# Minibinder design review: eCIS core domain-containing protein

The target was an eCIS core domain-containing protein from Pseudomonadota.

Target sequence: MLQQGRPLSLAESQLYQPYFQFSTLQKVRIIEGHTPFWLSKSMCAVVLGHRIYFREHAYQFGTPQGVELLAHELTHVEQYLSGMTIFKYLWAARKGYRQNPYEVEAYAKGAAVRAQIGLA

Starting binder sequence: NYEKEQEKMTDEEFIKGFKKVSPFMAELQKLEKELDIYEDQGDKEAANKVIKLAEKLSKENADDMYDFQDKIIRASNNQ

This is the structural model for those sequences.
């Protein structure tokens, strides 16, 4: 279920500019309220290439949780732009979702960006 | 009983699921790249055709993909 999505707002782009490559922030598209039919109910988002799909109300700009969530998903966009494929991602998940090195990296980046921005 | 608390996915189970979803994911990735091209060109008709094809493929493969994803998530929640 592909969608066109919106680019980052100016406020979003400025907030994340120190933490991600310019190409990541320029290419990313955000779709809210539409996720693929096959997305597990336990997941609030999925990244396909440079498109981030959020379930309705999952992402809230300006909150600590929203900063962490978008930073997590932007990490996946940057991973795709750096050569990750869905096949590499799924293969890396063979030991489980949380053991996937791509998810380990995204969780760590999300937490680090949230801490550095300091929304408390 | 102890056996019911261990929900680890074997390599054989993973490979079976991975092989089942791989053709779908390959085609979806191809359609994603085509969508990018048509959106950059401003060709709304072609972009809409790609979106509808991706939706059809997703519906046809939803159960297999959901099952595979669910197993991966369950494997990580081993407590």
């Amino acid at each position: 279920m592909l969608q066109q999505g919106r680019p980052l707002s100016l406020a979003e782009s400025q907030l994340y500019q120190p933490y991600f490559q310019f190409s990541t922030l320029q290419k990313v598209r955000i779709i809210e309220g539409h996720t693929p039919f096959w997305l597990s109910k336990s997941m609030c988002a999925v990244v396909l290439g440079h498109r981030i799909y959020f379930r309705e109300h999952a992402y809230q700009f300006g909150t600590p949780q929203g900063v962490e969530l978008l930073a997590h998903e932007l990490t996946h966009v940057e991973q795709y732009l750096s050569g990750m494929t869905i096949f590499k991602y799924l293969w890396a998940a063979r030991k489980g979702y949380r053991q996937n090195p791509y998810e380990v990296e995204a969780y760590a980046k999300g937490a680090a960006v949230r801490a550095q921005i300091g929304l408390a | 009983n102890y056996e019911k608390e261990q929900e680890k996915m074997t390599d054989e189970e993973f490979i079976k699921g991975f092989k089942k979803v791989s053709p779908f994911m390959a085609e979806l990735q191809k359609l994603e790249k085509e969508l990018d091209i048509y959106e950059d060109q401003g060709d709304k008709e072609a972009a809409n055709k790609v979106i509808k094809l991706a939706e059809k493929l997703s519906k046809e493969n939803a159960d297999d993909m959901y099952d595979f994803q669910d197993k991966i998530i369950r494997a990580s929640n081993n407590q």

Every structure and binding outcome here was computed, and none came from an experiment.

## Round 1: F18M

The starting design served as the first template. Its F18, in helix 2, rested against target L90 and W91 and was changed to methionine. Predicted binding became much weaker, and F18 stayed.

M18 touched target F87 and L90 but no longer reached W91, while binder A26 lost contact with F87. A flexible methionine probably covered this hydrophobic patch less well than a broad aromatic ring.

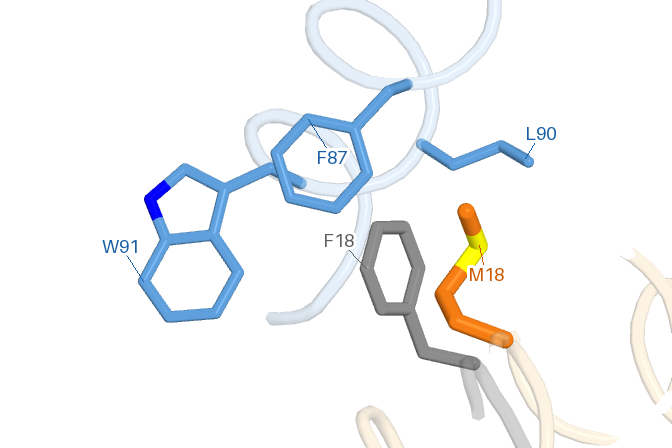
F18M, with the old side chain in gray, the new one in orange and target F87, L90 and W91 in blue. These views use one predicted model apiece and draw its polar contacts as dashes; only those that persist from model to model count as bonds in the text.

## Round 2: K59W

Binder K59, in helix 3, lay against F37 in a target loop. Replacing it with tryptophan strengthened predicted binding, and this design became the template.

W59 met the same phenylalanine, plausibly offering it a larger nonpolar surface than lysine had. Contacts also shifted elsewhere: binder M25 gained target W38, for example, and binder F14 traded target L90 for A93.

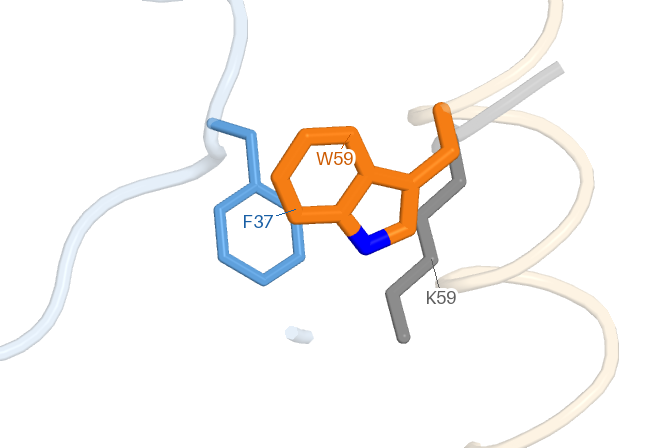
K59W beside target F37.

## Round 3: Q29E + Y66R

In the template, Q29 in helix 2 touched target I86, while Y66 in helix 3 touched target W38 and hydrogen-bonded to the F37 backbone. With glutamate and arginine in their respective places, predicted binding was about the same, so neither change was kept.

E29 contacted target T85 and I86 and bonded to the I86 backbone. R66 retained the bond to F37 but lost W38. Gains and losses may have balanced.

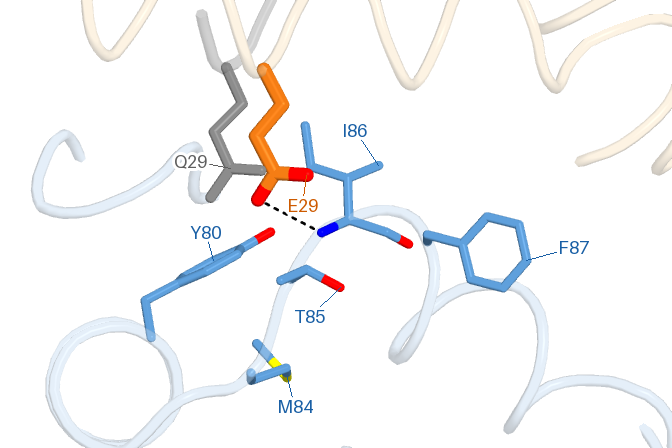
Q29E near target T85, I86 and F87.

## Round 4: I51R

Arginine replaced binder I51, a helix 3 residue that only grazed target L2. Predicted binding held level, and the template kept isoleucine.

R51 lay against L2 and hydrogen-bonded to its backbone. A bond so near the end of the target chain, where motion and competition from water are likely, may have been worth little.

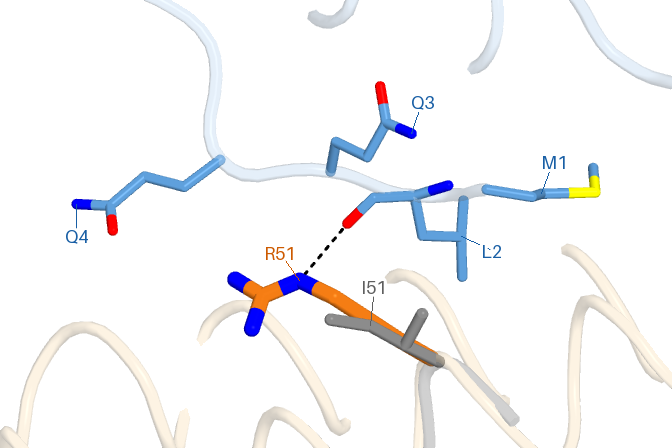
I51R alongside target M1, L2, Q3 and Q4.

## Round 5: M65F

Binder M65, which leaned on target W38 from helix 3, became phenylalanine. The result was weaker predicted binding, and the change was dropped.

F65 still touched W38. Binder F68 gained target L90, and binder F14 lost target A93. These contacts did not clearly explain the decline, though a rigid ring may have fitted beside W38 less easily than methionine.

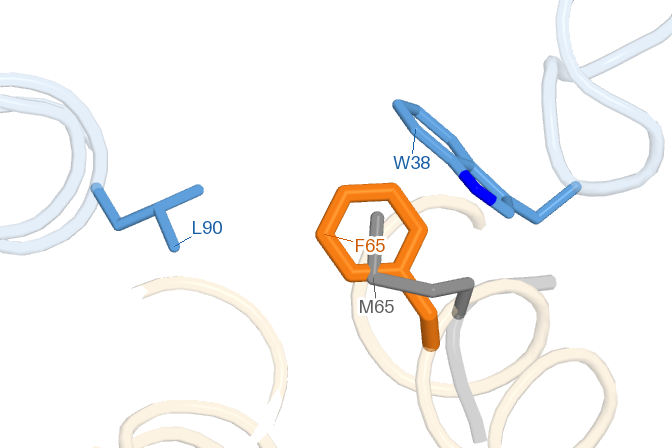
M65F with target W38 and L90.

## Round 6: M25Y

From helix 2, binder M25 reached a hydrophobic group formed by target W38, I86 and L90. Tyrosine at this position made predicted binding much weaker and was not adopted.

Y25 kept I86 and L90 but lost W38. Despite some gains elsewhere, binder F18 came away from target W91, and binder S22 from target F87. The bulky ring with its polar hydroxyl probably disturbed the seating of the helix.

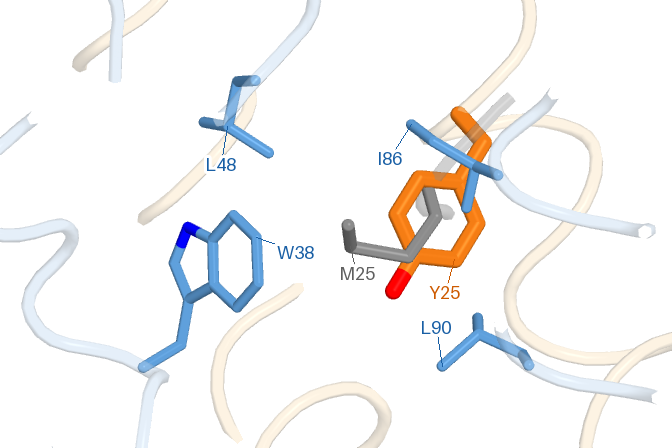
M25Y among target W38, L48, I86 and L90.

## Round 7: M25V + E55Y

Binder M25, still against target W38, I86 and L90, became valine. In helix 3, binder E55, which brushed target M1 and F37, became tyrosine. Together they gave stronger predicted binding, and both entered the template.

V25 sat against target I86 and F87, and Y55 against F37. Binder Q29 gained contact with F87 and a hydrogen bond to the I86 backbone. The compact valine may have let helix 2 settle, while tyrosine added aromatic surface around F37. Neither change was tried alone, so the credit belonged to the pair.

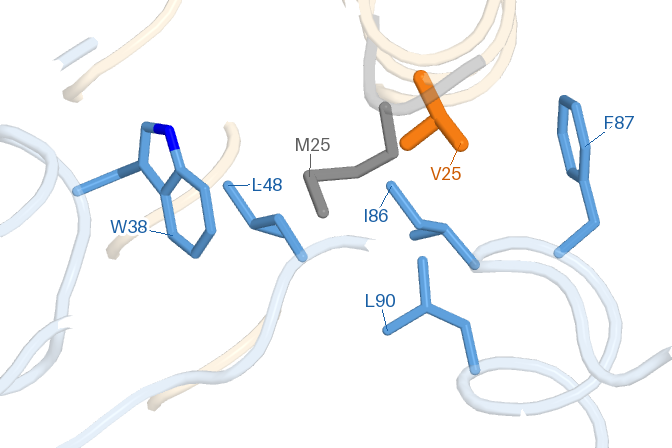
M25V with target W38, I86, F87 and L90.

## Round 8: M9L

Binder M9, a loop residue in marginal contact with target A93 and R94, was changed to leucine. There was no appreciable difference in predicted binding, and M9 remained.

L9 only skimmed R94, suggesting that this position was too peripheral for a conservative swap to matter. New hydrogen bonds from binder S58 and S76 to the target backbone brought no evident benefit.

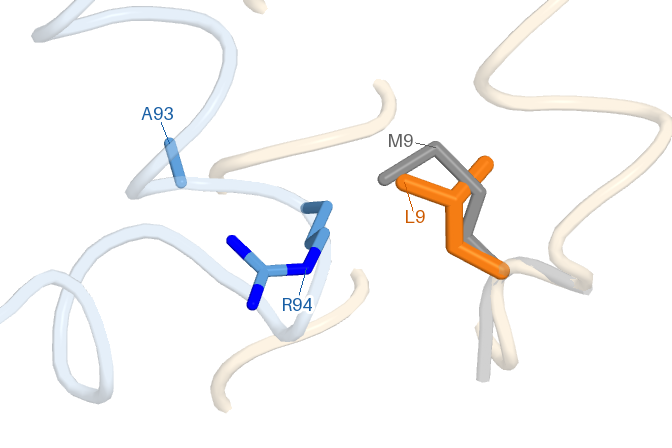
M9L near target A93 and R94.

## Round 9: D11A + S76M

Alanine replaced binder D11 in helix 2, which had faint contact with target K95. Methionine replaced binder S76 in helix 3, which nestled against target G96, Y97 and R98. Predicted binding weakened sharply, and the pair was discarded.

A11 had no consistent partner, M76 only brushed target R98 and Q99, and binder I72 lost target G96. Methionine may have been too long for the site serine occupied, although removing the charge at position 11 could also have contributed.

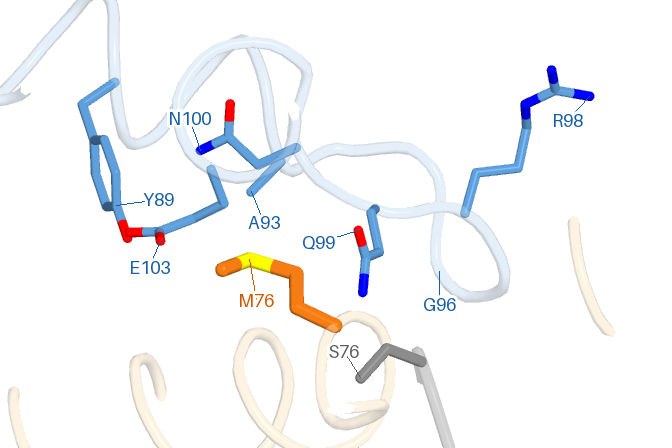
S76M near target G96, R98 and Q99.

## Round 10: D11E

Binder D11, at the edge of contact with target K95, was lengthened to glutamate. This left predicted binding essentially unchanged, and the template stood.

E11 made no lasting contact with the target, and the other contacts stayed as they were. The light touch on K95 therefore seemed dispensable, though the value of the negative charge remained unsettled.

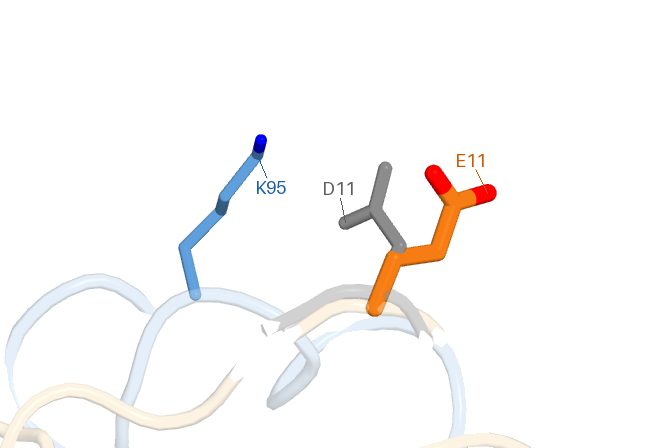
D11E with target K95.

## Round 11: Q69L + S76D

Both changes fell in binder helix 3. Q69 had touched target L39 and S40 and hydrogen-bonded to the backbone of W38 and S40, while S76 had lain along target G96, Y97 and R98. The variant was predicted to bind about as strongly as the template and was not carried forward.

L69 gave up the glutamine's bonds for nonpolar contact with W38. D76 kept the serine's neighbors and added bonds to the Y97 and R98 backbone. A short polar side chain apparently suited that site, and its gain may have offset a loss at position 69.

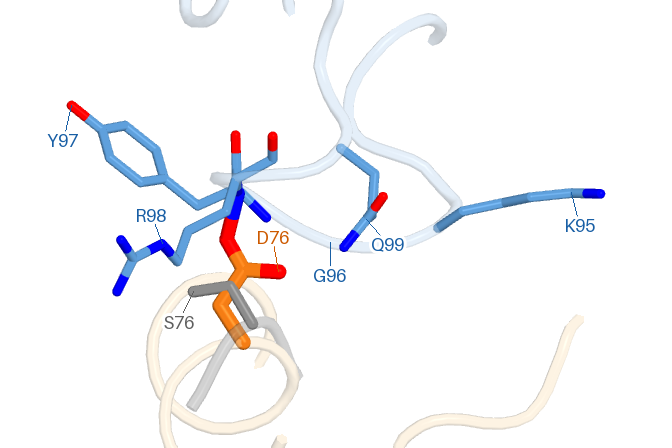
S76D beside target G96, Y97 and R98.

## Round 12: F14Y

Binder F14, in helix 2, lay against target W91 and R94, and the change to tyrosine added a hydroxyl. Predicted binding came out far weaker, so phenylalanine was retained.

Y14 kept both neighbors and hydrogen-bonded to the backbone of target L90 and W91. However, binder A62 lost target F37, and binder M65 lost L90. Accommodating the hydroxyl may have nudged helix 3 away, and the new bonds may not have repaid the cost of stripping water from it.

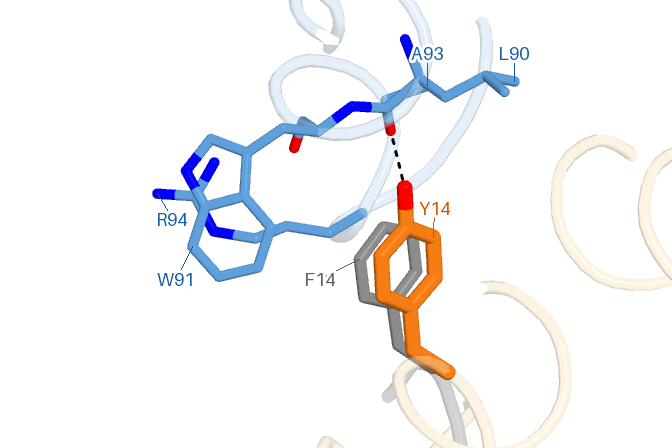
F14Y with target L90, W91 and R94.

## Round 13: I72M + I73Y

In helix 3, binder I72 fitted against target A93, G96 and Y97, with a main-chain hydrogen bond to the Y97 backbone. Its neighbor I73 touched target M43. Changing them to methionine and tyrosine greatly weakened predicted binding, and both isoleucines stayed.

M72 preserved the bond but otherwise touched only A93. Y73 spread over target S42, M43 and Y97, while binder Q69 lost its bond to target W38. A looser fit at 72, crowding at 73, or both could have been responsible.

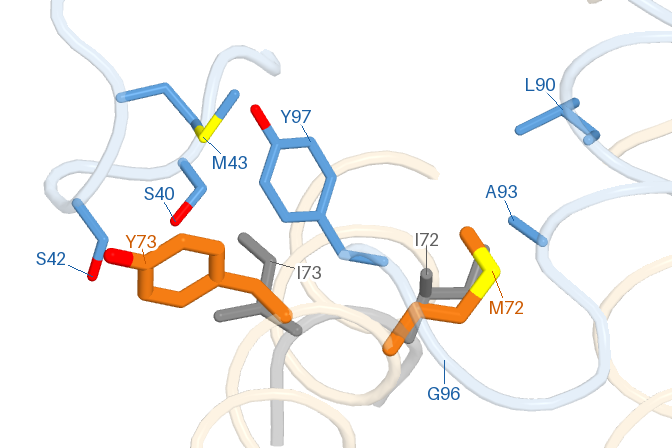
I72M + I73Y among target S42, M43, A93, G96 and Y97.

## Round 14: I72A

Binder I72, seated against target A93, G96 and Y97, was shortened to alanine with no accompanying change. Much weaker predicted binding followed, and the template was left as it was.

A72 still made the backbone bond to Y97, but the side-chain contacts disappeared, and binder A62 lost target F37. The bond alone thus appeared insufficient without isoleucine's nonpolar bulk to fill the site.

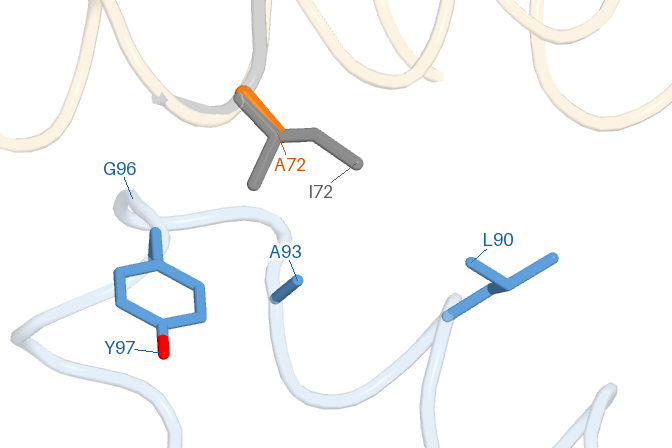
I72A facing target A93, G96 and Y97.

## Round 15: E32H

Histidine replaced binder E32 in helix 2, which touched target L48 and formed a salt bridge with target R51. Predicted binding hardly moved, and E32 was kept.

H32 contacted target L2 and L48 without the salt bridge, and binder Q69 lost its bond to target W38. The template's D36 and E39 also paired with R51, which may have made this acid expendable.

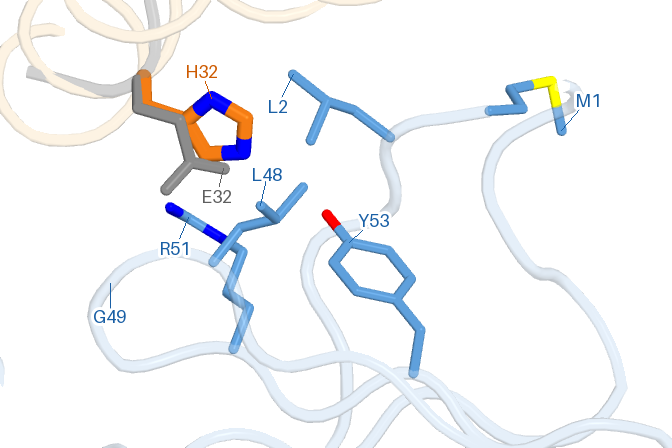
E32H near target L2, L48 and R51.

## Round 16: L28F + I72R

Binder L28, in helix 2 and lightly touching target W38 and I86, became phenylalanine. Binder I72, against target A93, G96 and Y97, became arginine. The combination was predicted to bind far more weakly and was set aside.

The binder shifted on the target. F28 reached target L2 and L48, R72 made only glancing contact with A93 and Y97, and binder Q69 lost its hold on target W38 and L39. A long, charged residue probably suited the isoleucine site poorly, although an effect of F28 could not be excluded.

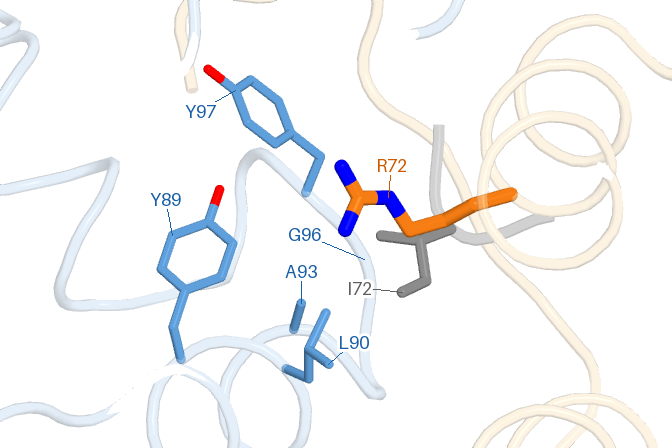
I72R with target A93, G96 and Y97.

## Round 17: Q29F + D36E

Both changes lay in binder helix 2. Q29 had rested on target I86 and F87 and hydrogen-bonded to their backbone, while D36 had formed a salt bridge with target R51. Predicted binding was much weaker than the template's, and neither change was retained.

F29 met target Y80 instead, and E36 only grazed target H50 and R51. Phenylalanine's side chain could not supply the backbone bonds, and the longer acid may have been poorly placed for R51. Their separate costs remained unknown.

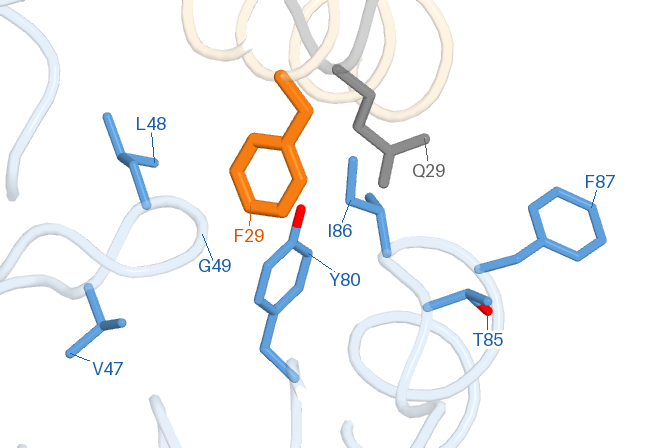
Q29F near target Y80, I86 and F87.

## Final design: M25V + E55Y + K59W

The best design was the template established in round 7, whose predicted binding was much stronger than that of the starting design.

Final binder sequence: NYEKEQEKMTDEEFIKGFKKVSPFVAELQKLEKELDIYEDQGDKEAANKVIKLAYKLSWENADDMYDFQDKIIRASNNQ

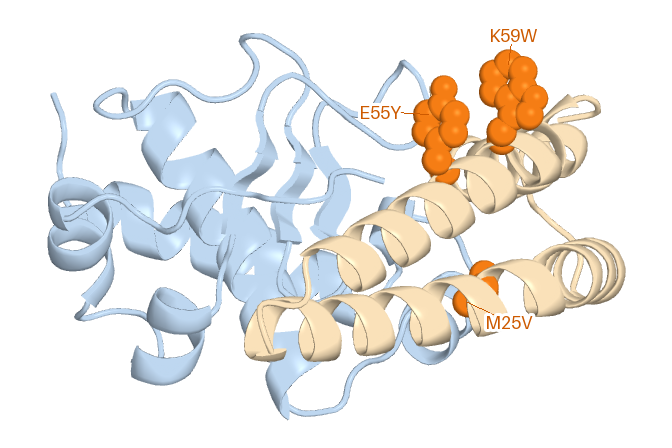
The final complex, with the target in pale blue, the binder in pale orange and the M25V, E55Y and K59W side chains as orange spheres.

## What the predictions favored for this target

On binder helix 2, the predictions favored nonpolar cover for the target helix bearing I86, F87, L90 and W91. Phenylalanine was preferred to tyrosine at binder position 14 and to methionine at 18. Position 25 accepted methionine or compact valine, but not tyrosine. Position 29 appeared to suit a polar side chain able to bond to the target backbone. Binder E32, D36 and E39 paired with target R51, although the acid at 32 was replaceable.

On helix 3, the predictions favored aromatic residues around target F37: W59 helped alone, and Y55 arrived in a successful pair with V25. Beside target W38, binder M65 did better than phenylalanine. Binder I72 appeared central at target A93, G96 and Y97, since every design that replaced it had much weaker predicted binding. Short polar residues seemed to suit position 76, and binder Q69 supplied backbone bonds whose removal was tested only alongside S76D.

The results argued against shrinking I72, putting the tested rings at 25 or 65, and counting on extra hydrogen bonds. Such bonds brought no predicted gain with I51R and accompanied a large loss with F14Y. The models appeared to favor a close nonpolar fit that left the neighboring backbone bonds intact.